Target, a DUF4265 domain-containing protein from Niveispirillum sp. SYP-B3756: MKLMIVELAEGAPQLGREGLWVRHLVDNVYVLDNIPFYAYGIACNDEVYAEPVGSDLVFKGIRGRKGHSVYRVAFDMENLDSPNDINEFLENIKNFGCSFEGCDGRLFAIDVPLGVDVHSLYKYFQNGEDKGLWEFEEGHYGTRS
Starting design, an antibody Fv made of a VH and a VL chain: VH: QVQLQESGPGLVAPSQSLSITCTVSGFSLSRKIINWVRQPPGKGLEWLGMIGPGGSTSYNSALKSRLSISKDNSKSQVFLKMNSLHTDDTARYYCARNVLLLFNYWGQGTTVTVSS VL: DIVLTQSPASLSASVGETVTITCRASGNLGDILAWYQQKQGKSPQLLVYYAKYLEDGVPSRFSGSGSGTQYSLKINSLQPDDFGSYYCQHQHEGVTTFGGGTKLEIK

Predicted complex (target, then binder):
């Protein structure tokens, strides 16, 4: 398992760089093995090109897709009744067939495998945002093809 | 509540440039995709382009040489610029929020007339 | 690039009738097709997504169907509020395409 550096676009929510865990596949091709919090256009299980630049392994582009999508949810802590609201959210994410990673207790990155019911997922994310519980963003929308 | 509102010049002369501002509220512009769509009088919808949360852009290939989309996240504003205007560019211009390949919130639109 | 062809371009119908609008694609859409309704002088509104699902608040007399390259929007028992224009839409790799539209007018 190696750490790959993704340089973040100017205007992204966080400026700078993001480190993502990858597994070597062949030559300069790697497989993404964790959920991006900030990078756009890259998802779990994507096959990516990466190259050494100094002491870093640096992302160079997408080689292939496996149909995963990536979302992020940032809770508005002022609008929560209790930490149980976040626990309920995480249980619902698991029930959809998704996995997640947490950062600082308020920001969650969500992996959406191929085959998850995107209709139900859209309604869930949008409803919570409309109620002021969170704001969500789409890091990457994966397609079957 | 999610809102998008377009603001533009109304009347512009041919060969000049068009600048339209989309002001958003009820969500963070740094987290959503914004699209521009126009509609000439009595005609259909024509997609112009988009700007992503991280600032990446995509444009209608037929108009790409004349279009520029940018944004200022701190002001919650998205900007459309179109150069070298023709009378055929007369239209109502919309901005729309894009999630899961859907345009689920639209602005009211602003009409731009290009008159010689 | 995908081209979406709607038919008919215009349609006159009476309240209470059932109408069907079609959208034909130049390539397989994988059910990534949305329908928008635009009433006169108003912004478009999302009506149907992923070929067949209704957005919240859309009456059940609307239905979407189809797959591959052929899709339809059906409106049962037309109401006065249903008259206006209808557009299909597809998005792929950051590029959006709209159909040419169907104007539904009261007879």
């Amino acid at each position: 398992m190696k750490l790959m550096i993704v340089e973040l676009a100017e205007g992204a929510p966080q400026l700078g760089r993001e480190g993502l865990w990858v597994r070597h596949l062949v030559d300069n091709v790697y497989v993404l093995d964790n959920i991006p919090f900030y990078a756009y256009g890259i998802a779990c299980n994507d096959e990516v090109y990466a190259e050494p630049v100094g002491s870093d392994l640096v992302f160079k582009g997408i080689r292939g897709r496996k149909g995963h999508s990536v979302y992020r949810v940032a809770f508005d802590m002022e609008n929560l009744d209790s930490p149980n609201d976040i626990n309920e959210f995480l249980e619902n994410i698991k029930n959809f067939g998704c996995s997640f990673e947490g950062c600082d207790g308020r920001l969650f990155a969500i992996d959406v495998p191929l085959g998850v019911d995107v209709h139900s997922l859209y309604k869930y994310f949008q409803n919570g945002e409309d109620k002021g519980l969170w704001e969500f963003e789409e890091g990457h929308y994966g397609t079957r093809s | 509540q999610v809102q998008l509102q377009e603001s533009g010049p109304g009347l512009v002369a041919p060969s000049q440039s068009l600048s339209i501002t989309c002001t958003v509220s009820g969500f963070s512009l740094s987290r959503k995709i914004i699209n521009w769509v126009r509609q000439p009088p009595g005609k259909g919808l024509e997609w112009l382009g988009m700007i992503g949360p991280g600032g990446s852009t995509s444009y209608n290939s037929a108009l790409k040489s004349r279009l520029s989309i940018s944004k200022d996240n701190s002001k919650s504003q998205v900007f459309l610029k179109m150069n070298s205007l023709h009378t055929d560019d007369t239209a109502r211009y919309y901005c729309a929020r894009n999630v899961l390949l859907l345009f689920n919130y639209w602005g009211q639109g602003t009409t731009v007339t290009v008159s010689s | 690039d995908i081209v979406l062809t709607q038919s008919p371009a215009s349609l006159s119908a009476s309240v209470g009738e059932t109408v069907t609008i079609t959208c034909r694609a130049s390539g397989n859409l994988g059910d990534i097709l949305a329908w928008y309704q635009q009433k006169q002088g108003k912004s478009p509104q999302l009506l149907v997504y992923y070929a067949k699902y209704l957005e919240d608040g859309v009456p059940s007399r609307f239905s979407g169907s189809g797959s591959g390259t052929q899709y339809s929007l059906k409106i049962n028992s037309l109401q006065p509020d249903d008259f206006g224009s209808y557009y299909c839409q597809h998005q792929h790799e950051g590029v959006t395409t709209f159909g040419g539209g169907t104007k539904l007018e009261i007879k």

Residues were numbered sequentially along each chain, not by an antibody scheme. Both the structures and the outcomes described here were computed from models of the two partners in complex; nothing was measured.

The modelled site on the target centered on a helix carrying V118, H119, L121, Y122, K123, F125, Q126, E129 and D130. Beside it ran a strand with E135, F136, E137 and E138, and Y71, Y40 and Y141 lay nearby. The surface therefore mixed two characters: greasy and aromatic patches around Y122, F125 and F136, and a strong negative charge from the acids.

The starting VH met the acids with R31, K32 and R97. R31 and K32 are in CDR-H1, and R97 is in CDR-H3. K32 formed a salt bridge with E129, and its side chain hydrogen-bonded to the backbone of F136. R97 paired with E129 and hydrogen-bonded to Q126. Further along CDR-H3, V99, L100, L101 and L102 covered the aromatic patch. The VL contributed Y49, Y50, Y53, E55 and D56, mostly around H119, Y122 and K123.

Trial 1 changed VH G54→D, in CDR-H2 at the edge of the site. The change was computed to be favorable, and D54 joined the working design. G54 had only grazed the target's A9, E10 and Y40. D54 packed against A9, A12 and Y40, and its backbone hydrogen-bonded to the backbone of A12. Glycine has no side chain, so the likely benefit was simply having one there to make contact.

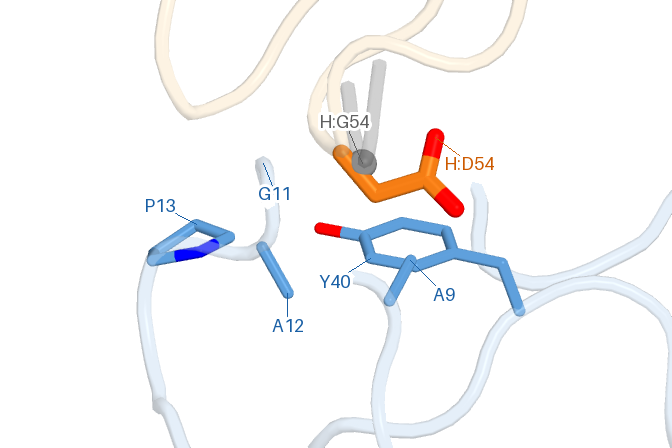
VH G54→D, with the target's A9, A12 and Y40; the old side chain is gray, the new one orange and the target's residues blue. These views use one predicted model apiece and draw its polar contacts as dashes; some don't hold up in repeat predictions, and the text doesn't count them.

Trial 2 moved one residue along CDR-H2, with VH G55→R. Predicted affinity stayed about level, and G55 was kept. The glycine had made only slight contact with G11, and the much longer arginine did little more, skimming E10 and G11. Its positive charge might have suited E10, but no salt bridge appeared in the model, which fits the flat result.

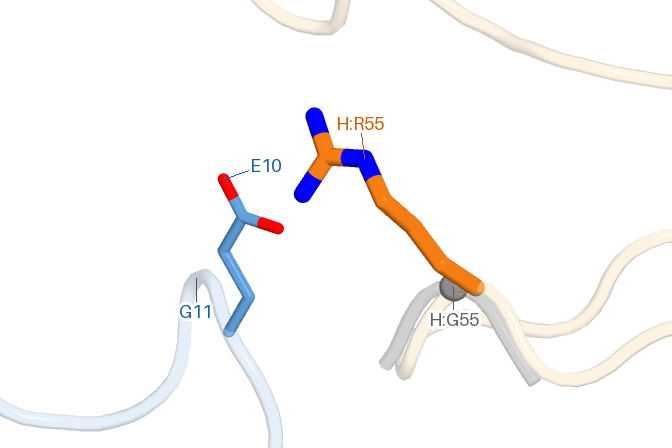
VH G55→R, near the target's E10 and G11.

Trial 3 changed VH R97→A, at the start of CDR-H3. The modelled interface deteriorated badly, so R97 stayed. R97 had held a salt bridge with E129 and a hydrogen bond to Q126. Alanine is small and uncharged and can do neither, and the model could not place it with any certainty. Losing a positive charge opposite an acid is the probable cause.

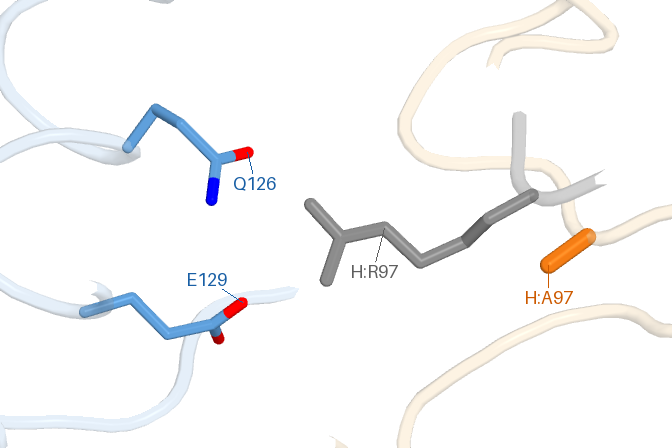
VH R97→A, with the target's Q126 and E129.

Trial 4 made two changes at once: VH L100→H, in the middle of CDR-H3, and VL L29→I, in CDR-L1. Together they were computed to be favorable, and both entered the working design. L100 had packed on Y71, Y122, F136 and Y141. H100 kept Y122 and Y141, gave up Y71 and F136, and reached V118 and H119, adding a hydrogen bond to H119. The backbone hydrogen bond from position 100 to E138 remained. VL residue 29 had no steady contact with the target before or after. The contacts therefore point toward H100, but the pair was never separated, so the credit stays shared.

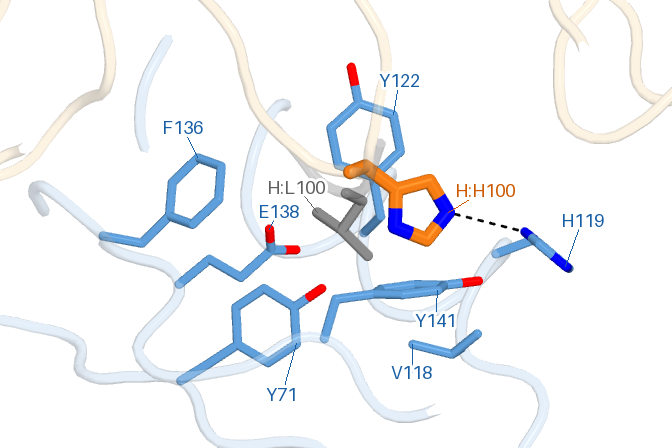
VH L100→H, with the target's V118, H119, Y122 and Y141.

Trial 5 changed VL L54→E, in CDR-L2. Predicted affinity was essentially unmoved, and L54 was retained. Either residue only brushed K123. Glutamate's negative charge could in principle attract that lysine, yet no salt bridge formed in the model. At such a marginal position, even a switch from greasy to charged appeared to matter little.

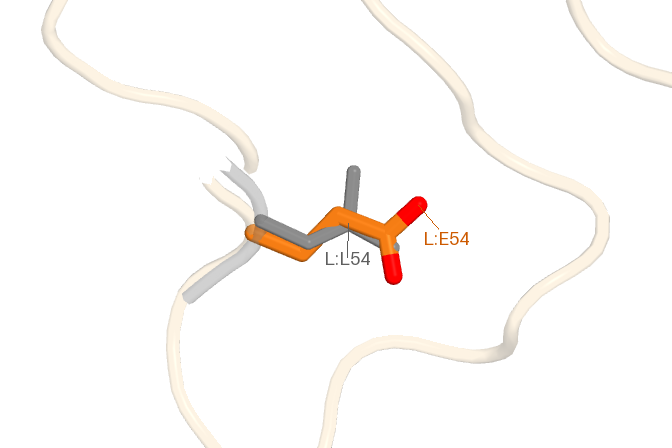
VL L54→E, with no target residue close enough to be drawn.

Trial 6 changed VH K32→G, in CDR-H1. Predicted affinity fell steeply, and K32 stayed in place. The lysine's salt bridge with E129, its hydrogen bond to the backbone of F136 and its packing on F136 all vanished, and G32 made no steady contact of its own. Nearby, R31 lost its packing on E135, and D54 lost its contacts with A12. The simplest inference is that removing a long, positively charged side chain left the acidic surface unanswered.

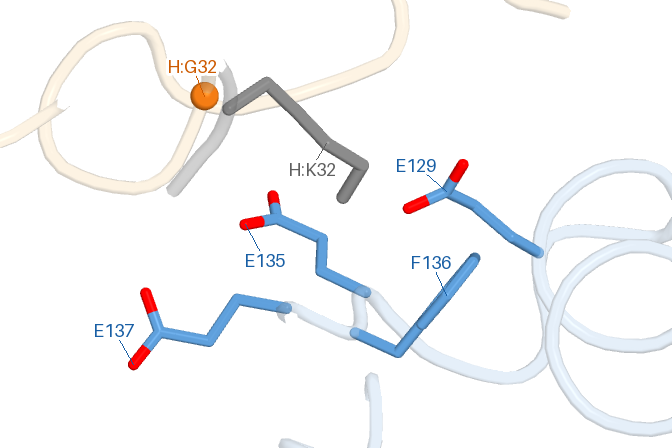
VH K32→G, with the target's E129 and F136.

Trial 7 changed VH L101→P, in CDR-H3 next to H100. The change was computed to be unfavorable, and L101 was kept. L101 had packed on Y141; P101 touched nothing steadily. H100 also lost its contacts with V118 and H119, including the hydrogen bond. VL I32 and Y50 moved onto Y141 in partial compensation. Proline restricts the backbone, so it may have disturbed the loop as well as removing a greasy contact.

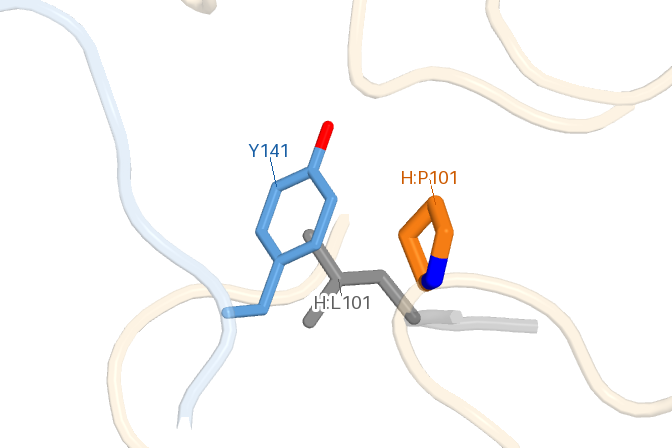
VH L101→P, beside the target's Y141.

Trial 8 returned to position 100 with VH H100→F. The modelled interface improved again, and F100 replaced H100 in the working design. H100's contacts with V118, H119 and Y141 gave way to packing on Y71, L121, Y122, F125 and F136, while the backbone hydrogen bond to E138 held. The hydrogen bond to H119 was lost from this position, though VL Y49 now made one to the same residue. Phenylalanine is aromatic and less polar than histidine, which probably suits a surface this rich in greasy and aromatic residues.

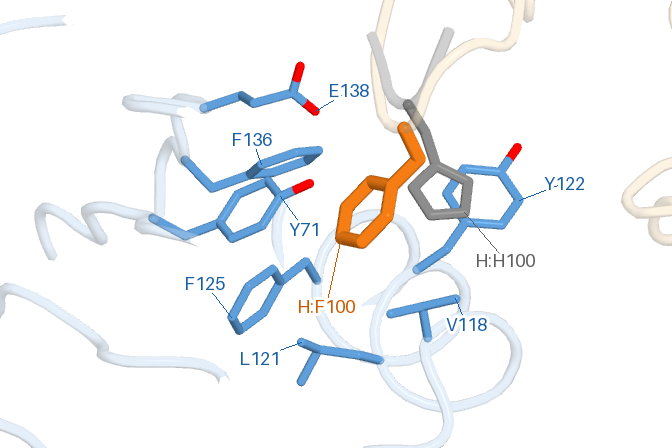
VH H100→F, with the target's Y71, L121, Y122, F125 and F136.

Trial 9 changed VH V99→I, the neighboring CDR-H3 residue. It made no real difference to predicted affinity, and V99 remained. Valine packed on Y122 and F136; isoleucine kept both and added E138. The two side chains are alike in character and differ by a single carbon, so a near-neutral result is unsurprising.

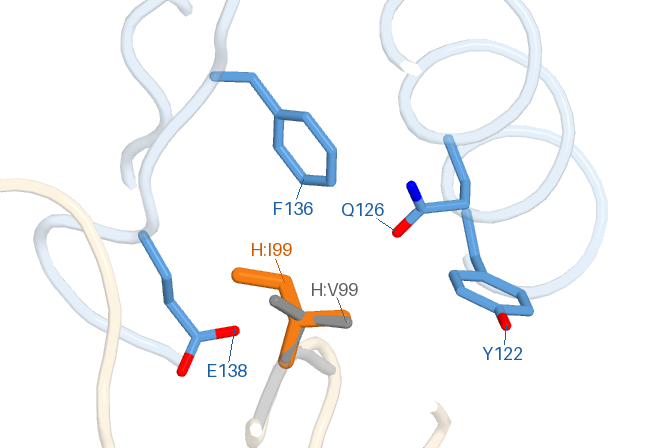
VH V99→I, with the target's Y122, F136 and E138.

Trial 10 changed VH I33→M, in CDR-H1. The prediction was again about even, and I33 was kept. Both residues just grazed E138. Exchanging one greasy side chain for another at a spot with so little contact gave the model little to distinguish.

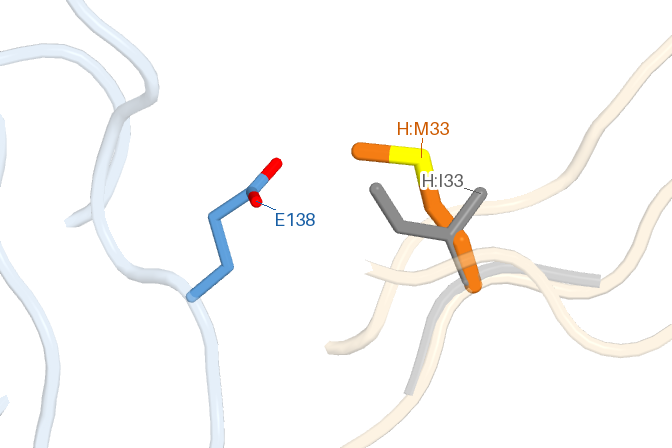
VH I33→M, near the target's E138.

Trial 11 changed VH F100→W, putting a larger aromatic ring at position 100. Predicted affinity dropped sharply, and F100 stayed. The contact pattern does not explain this. W100 kept all of F100's partners, including the backbone hydrogen bond to E138, and added V118 and Y141. The only recorded loss was V99's packing on Y122. Tryptophan's extra bulk may have been too much for the space, but that is a guess.

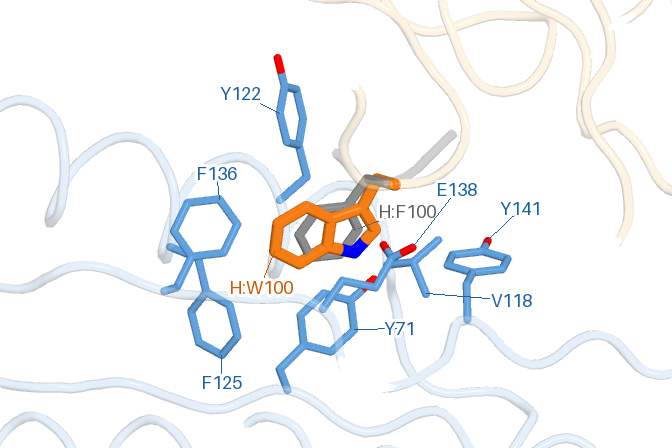
VH F100→W, with the target's Y71, V118, Y122, F125, F136 and Y141.

Trial 12 changed VL Y50→F, in CDR-L2, which removes one hydroxyl group. Predicted affinity held steady, and Y50 was retained. Tyrosine packed on V118 and H119, and phenylalanine did the same while also touching Y141. No hydrogen bond to the target had been modelled for Y50, so little was lost with the hydroxyl.

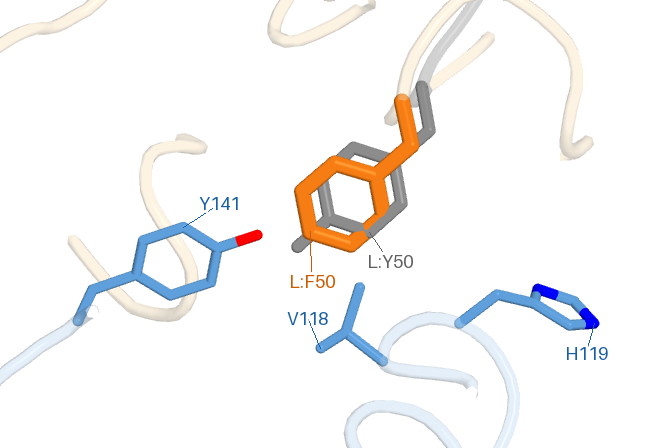
VL Y50→F, with the target's V118, H119 and Y141.

Trial 13 changed VH F27→N, at the edge of CDR-H1. The outcome was close to neutral, and F27 stayed. F27 had barely met E135, whereas N27 packed on it. R31 gained a salt bridge with E137 and F100 gained contact with V118, but the hydrogen bond from S28's side chain to E135 disappeared. Gains and losses seem to have roughly offset each other.

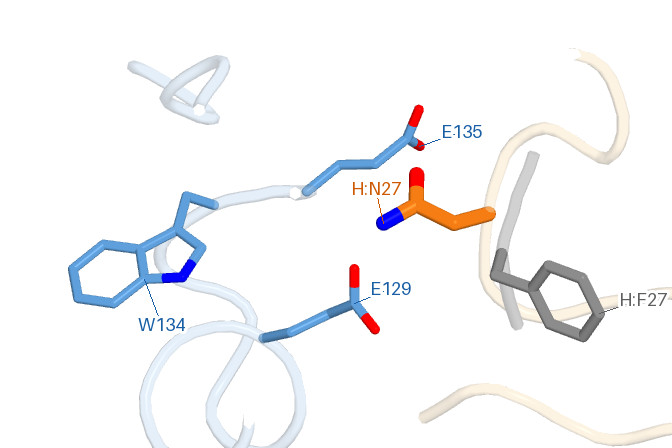
VH F27→N, with the target's E135.

Trial 14 changed VH S28→D, also in CDR-H1. It was predicted to be roughly neutral, so S28 was kept. S28 had hydrogen-bonded to E135 through both its backbone and its side chain. D28 lost both bonds and set a negative charge near another one. Meanwhile R31 gave up its packing on E135, but gained a salt bridge with E137 and contact with P13. Those gains may have masked the cost of placing like charges together.

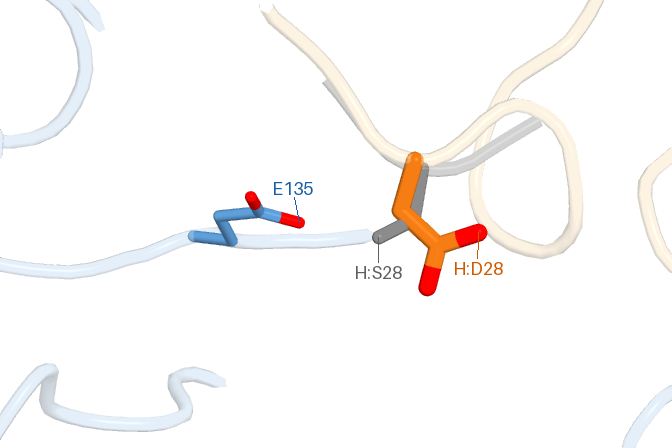
VH S28→D, facing the target's E135.

The best design overall was the one reached in trial 8, with VH G54→D, VH L100→F and VL L29→I relative to the start. Its predicted affinity was far better than the starting design's.

Final design: VH: QVQLQESGPGLVAPSQSLSITCTVSGFSLSRKIINWVRQPPGKGLEWLGMIGPDGSTSYNSALKSRLSISKDNSKSQVFLKMNSLHTDDTARYYCARNVFLLFNYWGQGTTVTVSS VL: DIVLTQSPASLSASVGETVTITCRASGNIGDILAWYQQKQGKSPQLLVYYAKYLEDGVPSRFSGSGSGTQYSLKINSLQPDDFGSYYCQHQHEGVTTFGGGTKLEIK

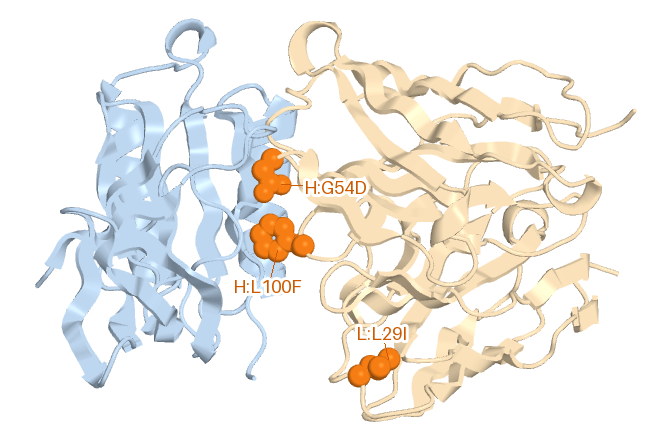
The whole final complex, with the target in pale blue, the binder in pale orange and the side chains that differ from the start as orange spheres.

What the predictions favor is a binder that answers both characters of this surface. Against the acids, keep positive charge at VH 32 and 97: both K32 and R97 were modelled in salt bridges with E129, and replacing either with a small, uncharged residue was predicted to be very costly. Against the aromatic patch, VH 100 favors phenylalanine. It was predicted to beat histidine, while tryptophan did far worse despite ample contacts, so contact alone is a poor guide there. Histidine's own advantage over leucine remains uncertain, because VL L29→I came with it. VH 101 favors leucine against Y141, and proline is best avoided.

At the edge, aspartate at VH 54 was preferred to glycine, although in the final model it kept its packing on A9 and Y40 but not its contacts with A12. VH 27, 28, 33, 55 and 99 and VL 50 and 54 tolerated the single changes tried, so they look like poor places to expect large gains. Other modelled contacts, such as VH N104 with Y122 and Q126, VH Y105 with D130 and VL D56 with K123, were never varied; their importance is still open.